# Editing a nanobody against a DUF5839 family protein

The nanobody covers a patch of strands and loops on a DUF5839 family protein from an Intestinibacillus species, where hydrophobic side chains and exposed backbone lie among many lysines and arginines. Every structure and outcome here is computed, and none is measured.

Target sequence: MKKSANTIRACHFRKRNGQYILNPKACYCWHIPKALRRSRIKPGDLVMVRAHDHREVVLVMEVFREEFEETHRTYKPVLCKLKKNFLEKSNK

Starting nanobody: QVQLQESGGGLVQAGSSLRLACAATGSTSSVTIYGWYRQAPGKQRGMVAIITSSGLPFYADSVKGRFTISRDNAKNTVYLQMNSLKPEDTATYYCHARASVGRGSYVYTEQYWGQGTQVTVSS

This is the structural model for those sequences.
Amino acid sequence: MKKSANTIRACHFRKRNGQYILNPKACYCWHIPKALRRSRIKPGDLVMVRAHDHREVVLVMEVFREEFEETHRTYKPVLCKLKKNFLEKSNK
Amino acid sequence: QVQLQESGGGLVQAGSSLRLACAATGSTSSVTIYGWYRQAPGKQRGMVAIITSSGLPFYADSVKGRFTISRDNAKNTVYLQMNSLKPEDTATYYCHARASVGRGSYVYTEQYWGQGTQVTVSS
């Protein structure tokens, strides 16, 4: 019955004075496309996600499987896994 | 599979510093995020600071600039240096860990909590 994880819960950042600040009150779920499941996304990873009509970096807090046939939810996708120093390079 | 033990709490006056320590034992190589959370009576538990296995720290707005999270990998210990303490920092502080656990192709997250250490800041 257990299958690969297909969902993340992740938190957004706010930008303040050129610095990324984690916003733990703004955490949502995204779908992990089949093409990314072998990358083994885990808590602490930075990932690019689709948020509405734009892309955002988020911090992965949890990885799990949701059985979409039971919940009928659709989440926007994770687009790619980012390198651990992504935020350092993006700050300035 | 991960046990967390906090220490370093106490009663201090406003403006003082404290350093909390959290000793981690067990399957610690699976932990990908350590953190400190706090809870005052009648309030919800909230994030204070977290640190990823790659060493990236993140802080709540209310403590940024005053608190520093760090880890000592050789000792499997996470620290919270708390400077310029205020009465509103009064809370029970909990060490927290998120671990990446895999079986076959399935990866999931486990969470672990310490029992808490009291920090009381008097004016």

Numbering is sequential along each chain, with no antibody scheme. Initially, the binder's CDR1 rests on target Lys42, Pro43 and Gly44, and CDR2 covers a hydrophobic group including Leu22, Leu59 and Met61. CDR3 hydrogen-bonds to the backbone of target Met61 and Val63. All edits are in the binder, and each mutant is made from and compared with the incumbent, the best design so far.

## 1. Positions 50 and 109

Isoleucine 50 to tryptophan with threonine 109 to tyrosine ranks far worse. In the incumbent, Ile50 in CDR2 packs against target Leu22 and Met61, while Thr109 in CDR3 hydrogen-bonds to target Val63. The mutant cannot be placed reliably. Either large ring might crowd the interface.

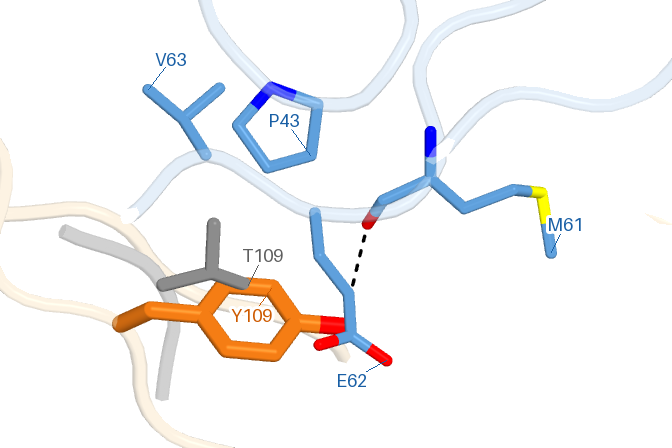
Threonine 109 to tyrosine near target Pro43, Met61, Glu62 and Val63, with the old side chain gray, the new one orange and target residues blue. Dashes in these pictures mark polar contacts in a single prediction; only those that persist from model to model count as bonds in the text.

## 2. Positions 98 and 109

Combining arginine 98 to phenylalanine with threonine 109 to tyrosine also ranks far worse. Arg98 in CDR3 hydrogen-bonds to the backbone of target Met61, which a phenylalanine side chain cannot do. With no dependable pose, the two effects remain inseparable.

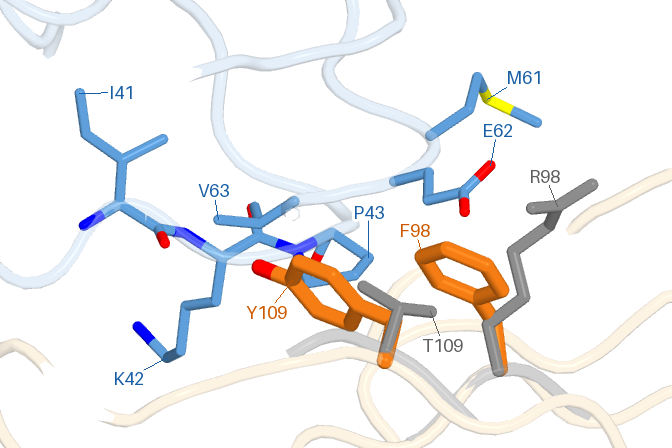
Arginine 98 to phenylalanine and threonine 109 to tyrosine, overlaid on the earlier pose near target Pro43, Met61 and Val63.

## 3. Positions 56 and 98

With leucine 56 to aspartate and arginine 98 to serine, the design ranks far worse. Leu56 in CDR2 only grazes target Leu46 and Lys84, whereas Arg98 both packs and hydrogen-bonds at target Met61. Serine is probably too short to substitute, but the pose is uncertain and aspartate may contribute.

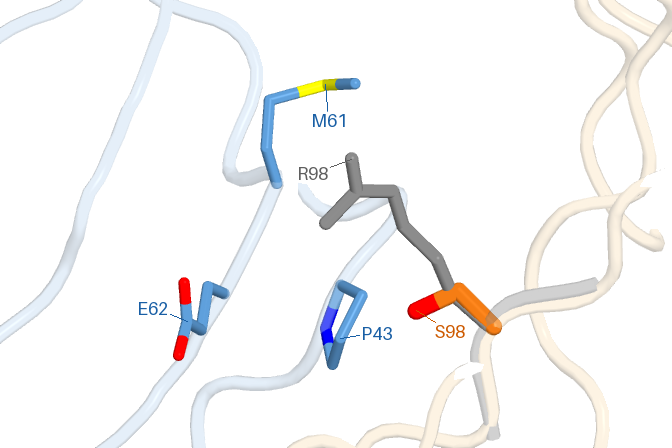
Arginine 98 to serine, overlaid on the earlier pose near target Pro43, Met61 and Glu62.

## 4. Position 111

Glutamine 111 to lysine ranks better and becomes the incumbent. This CDR3 glutamine has no stable contact, but lysine forms a salt bridge with target Glu62, which apparently outweighs the nearby positive charge of target Arg9. Binder Ser105 also gains contacts with target Ala5 and Arg37, while CDR2 loses some packing.

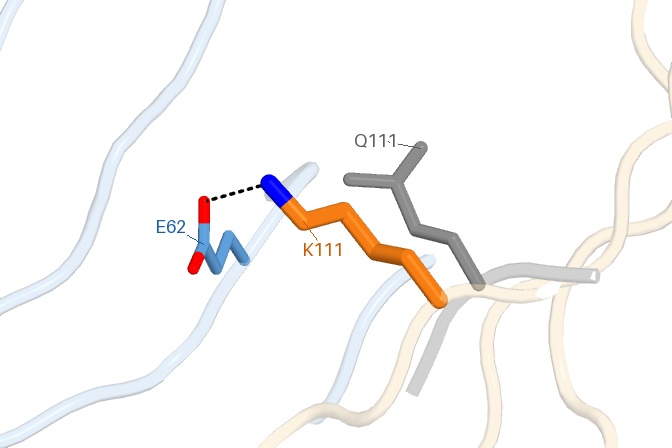
Glutamine 111 to lysine beside target Glu62.

## 5. Position 109

On its own, threonine 109 to tyrosine ranks far worse. Threonine packs against target Pro43 and Glu62 and bonds to the backbone of target Val63 through both backbone and side chain. Tyrosine touches target Lys42, Pro43 and Val63 but loses those bonds, and binder Ser105 loses its new contacts. The ring seems to disrupt the pairing with the target strand, which could also explain mutants 1 and 2.

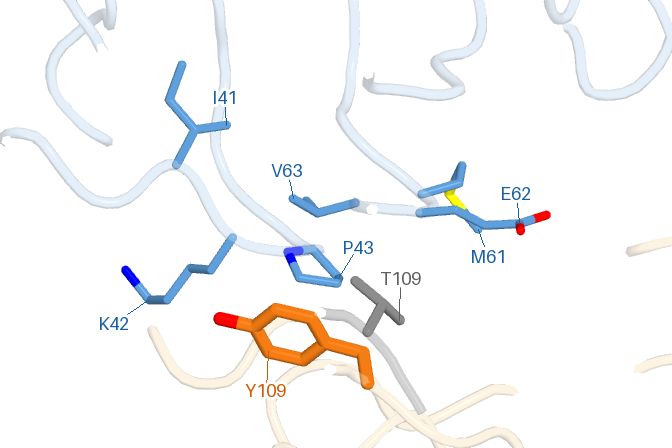
Threonine 109 to tyrosine among target Lys42, Pro43, Glu62 and Val63.

## 6. Positions 100 and 105

The mutant carrying serine 100 to alanine and serine 105 to proline ranks better, and both CDR3 edits are kept. Ala100 packs against target Lys42, which serine only brushes. Pro105 retains the contacts with target Ala5 and Arg37 and adds Arg38, while binder Tyr108 gains target Phe64 and Arg65. Proline may steady the loop, though neither edit is tested alone.

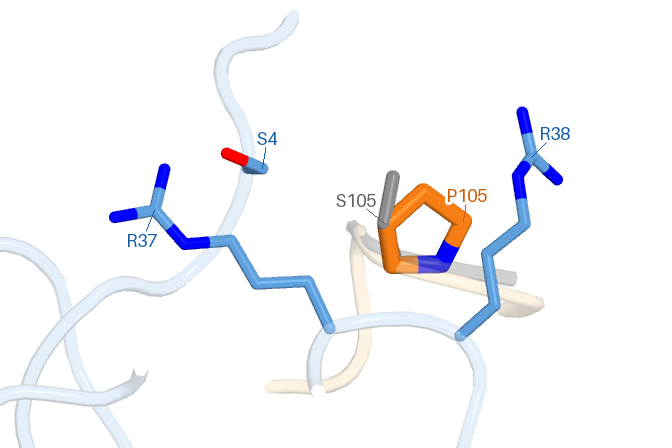
Serine 105 to proline near target Ser4, Arg37 and Arg38.

## 7. Position 98

Changing arginine 98 to glutamate ranks far worse. Glutamate still touches target Pro43 but loses both the packing and the hydrogen bond at target Met61. Its carboxylate cannot donate to a backbone carbonyl and may be repelled by target Glu62.

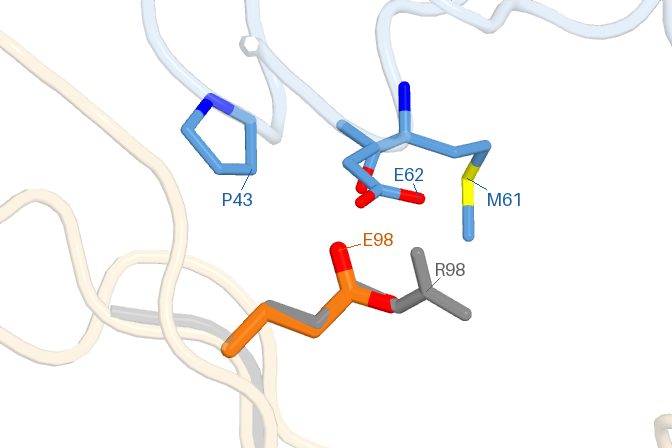
Arginine 98 to glutamate near target Pro43, Met61 and Glu62.

## 8. Position 54

Serine 54 to threonine ranks about the same, so serine stays. Both side chains at this CDR2 position pack against target Lys84, and the extra methyl group finds no new partner.

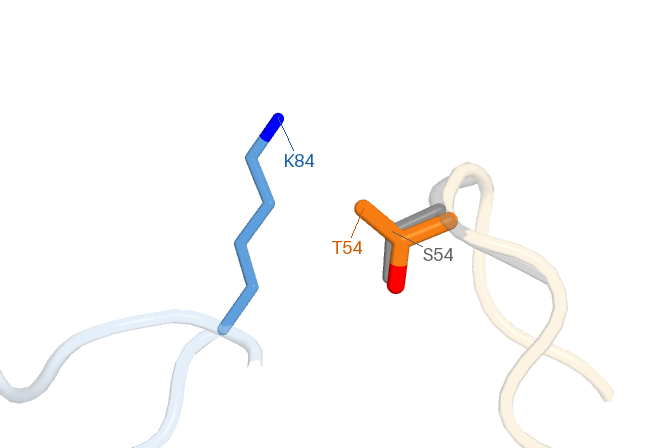
Serine 54 to threonine beside target Lys84.

## 9. Positions 57 and 107

Together, proline 57 to isoleucine and valine 107 to leucine rank better, giving a new incumbent. Position 57 in CDR2 has no lasting target contact before or after, and position 107 in CDR3 packs against target Arg40 either way. The gains appear nearby: binder Leu56 against target Leu46, and binder Thr109 against target Val63.

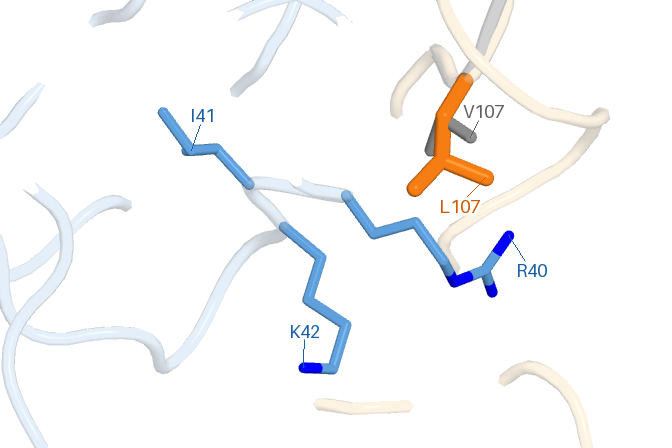
Valine 107 to leucine near target Arg40, Ile41 and Lys42.

## 10. Position 107

Reverting leucine 107 to valine leaves the rank essentially unchanged, and leucine is retained. The contact with target Arg40 persists, although binder Thr109 loses its packing against target Val63. This points to Ile57 as the main source of the previous gain, perhaps by reshaping CDR2, since direct contacts do not explain it.

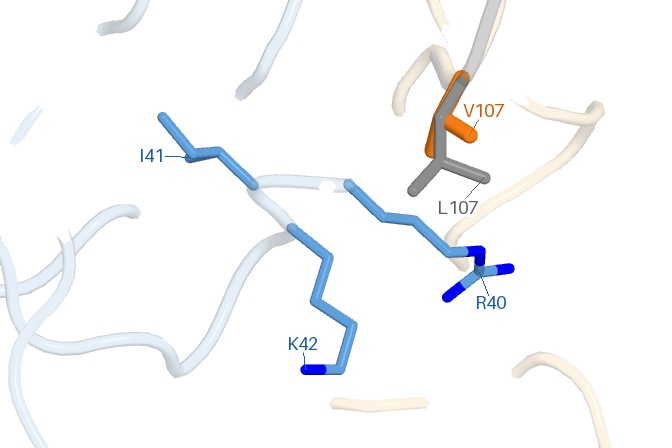
Leucine 107 to valine near target Arg40, Ile41 and Lys42.

## 11. Positions 56 and 106

Leucine 56 to asparagine with tyrosine 106 to arginine ranks level with the incumbent and is not kept. Asn56 trades packing against target Leu46 for a hydrogen bond to the backbone of target Lys84. Arg106 in CDR3 gives up target Lys3 and Ser4 but reaches Met1 and bonds to the Lys2 backbone. These exchanges may roughly cancel.

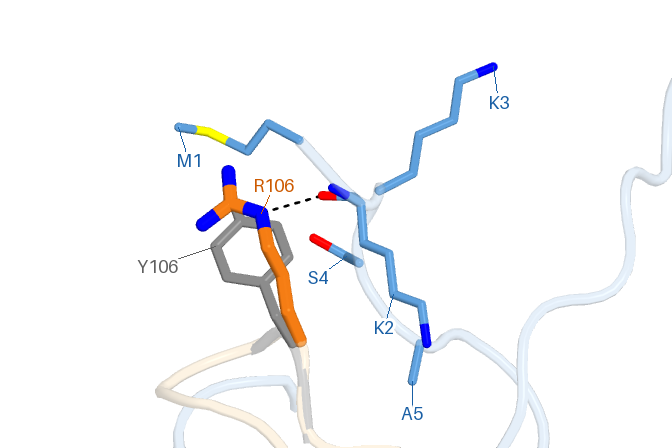
Tyrosine 106 to arginine beside target Met1 through Ala5.

## 12. Position 106

Tyrosine 106 to tryptophan makes no clear difference in rank, so tyrosine remains. Tryptophan keeps the packing along target Lys2 to Ser4, adds Arg37 and bonds to the Lys2 backbone. The target's chain end may be too flexible for extra contacts to count.

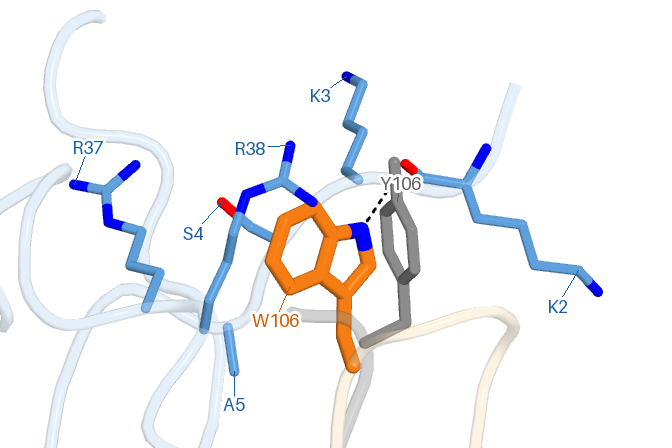
Tyrosine 106 to tryptophan near target Lys2, Lys3, Ser4 and Arg37.

## 13. Positions 104 and 105

The pair glycine 104 to alanine and proline 105 to aspartate ranks about the same and is set aside. Like glycine, Ala104 only skims the target's arginines. Asp105 forms a salt bridge with target Arg38 but loses the Ala5 backbone bond and Arg37 packing, which may offset the attraction.

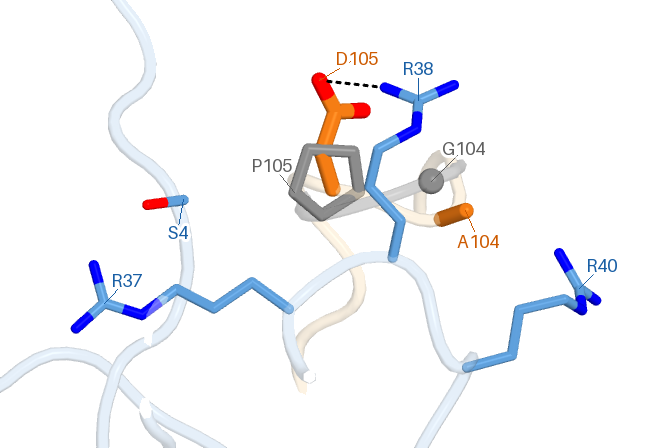
Glycine 104 to alanine and proline 105 to aspartate near target Arg37, Arg38 and Arg40.

## 14. Positions 33 and 54

Isoleucine 33 to methionine with serine 54 to lysine ranks worse. Met33 in CDR1 keeps target Pro43 and Met61 but loses Gly44. Lys54 gains a salt bridge with target Asp45 and a backbone-mediated bond to Lys84, yet approaches the positive Lys81. Binder Met47 also loses target Leu22. Poorer packing or repulsion could be responsible.

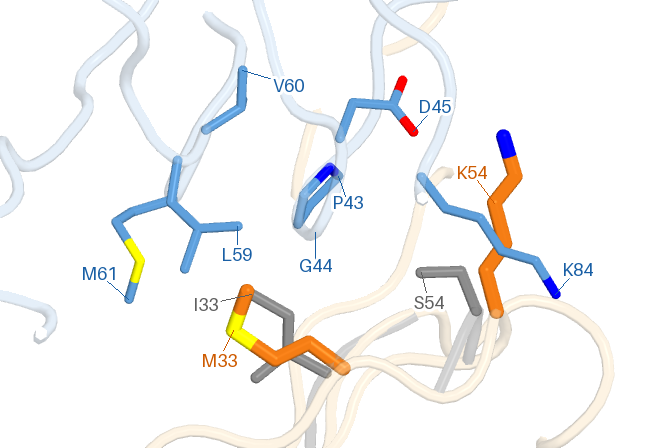
Isoleucine 33 to methionine and serine 54 to lysine near target Pro43, Gly44, Asp45, Met61 and Lys84.

## 15. Position 54

Serine 54 to aspartate ranks on a par with the incumbent, which stands. Aspartate still packs against target Lys84 but lies near the negative target Asp45. Binder Asp61 loses its salt bridge with target Arg16, and binder Ala100 loses target Lys42. The contacts do not explain why this costs so little.

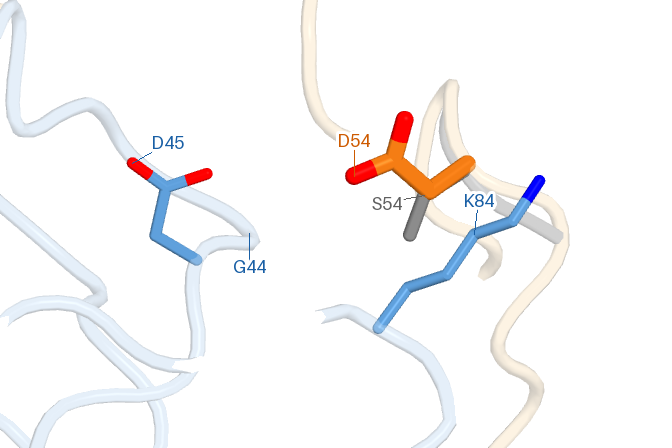
Serine 54 to aspartate near target Gly44, Asp45 and Lys84.

## 16. Position 98

Arginine 98 to tyrosine ranks worse. The ring packs against target Pro43, Met61 and Glu62, but the hydrogen bond to the Met61 backbone disappears, as does the contact between binder Met47 and target Leu22. Retained packing may explain why tyrosine costs less than glutamate.

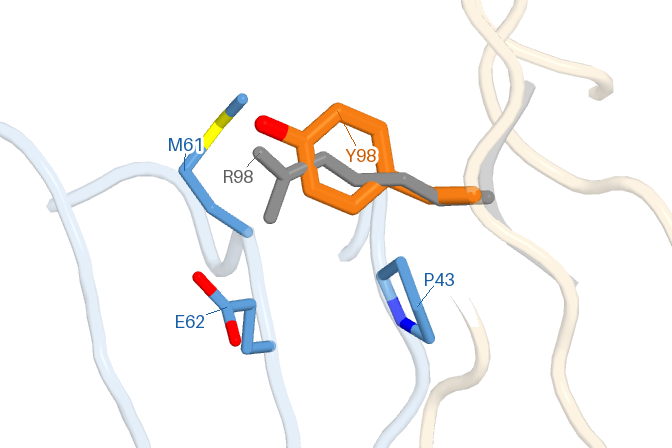
Arginine 98 to tyrosine near target Pro43, Met61 and Glu62.

## The best design

Mutant 9 is the best overall and ranks far better than the start, with a confidently predicted interface. It carries Ile57, Ala100, Pro105, Leu107 and Lys111.

Final nanobody: QVQLQESGGGLVQAGSSLRLACAATGSTSSVTIYGWYRQAPGKQRGMVAIITSSGLIFYADSVKGRFTISRDNAKNTVYLQMNSLKPEDTATYYCHARAAVGRGPYLYTEKYWGQGTQVTVSS

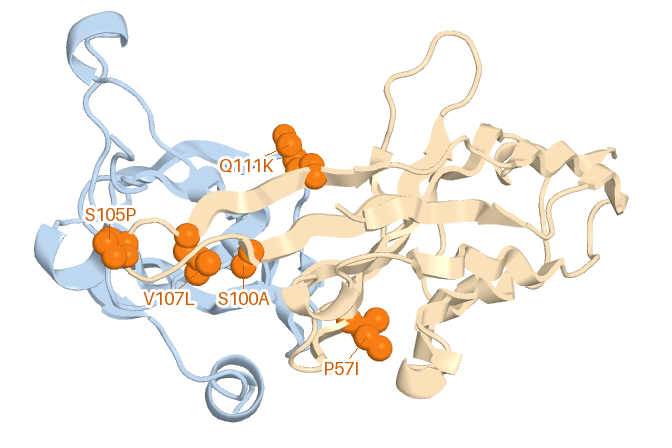
The final complex, with the target pale blue, the binder pale orange and side chains that differ from the start as orange spheres.

## What the target wants

The predictions favor a binder that holds the target strand from Met61 to Val63. Binder position 109 suits a small hydroxyl-bearing threonine, 98 a long hydrogen-bond donor such as arginine, and 111 a lysine facing target Glu62.

Around this core, binder Ile33, Met47, Ile50 and Phe58 provide hydrophobic packing, Thr32 bonds to the target Pro43 backbone, and Asp61 pairs with target Arg16, though none is tested alone. Ala100 and Pro105 are favored as a pair, and Ile57 probably helps indirectly. Position 54 tolerates small polar or acidic residues, 106 either tyrosine or tryptophan, and 107 either valine or leucine.

The predictions argue against tyrosine at 109, any tested replacement of Arg98, and Met33 combined with Lys54. Despite the target's many basic residues, no mutant with an added acidic side chain ranks better.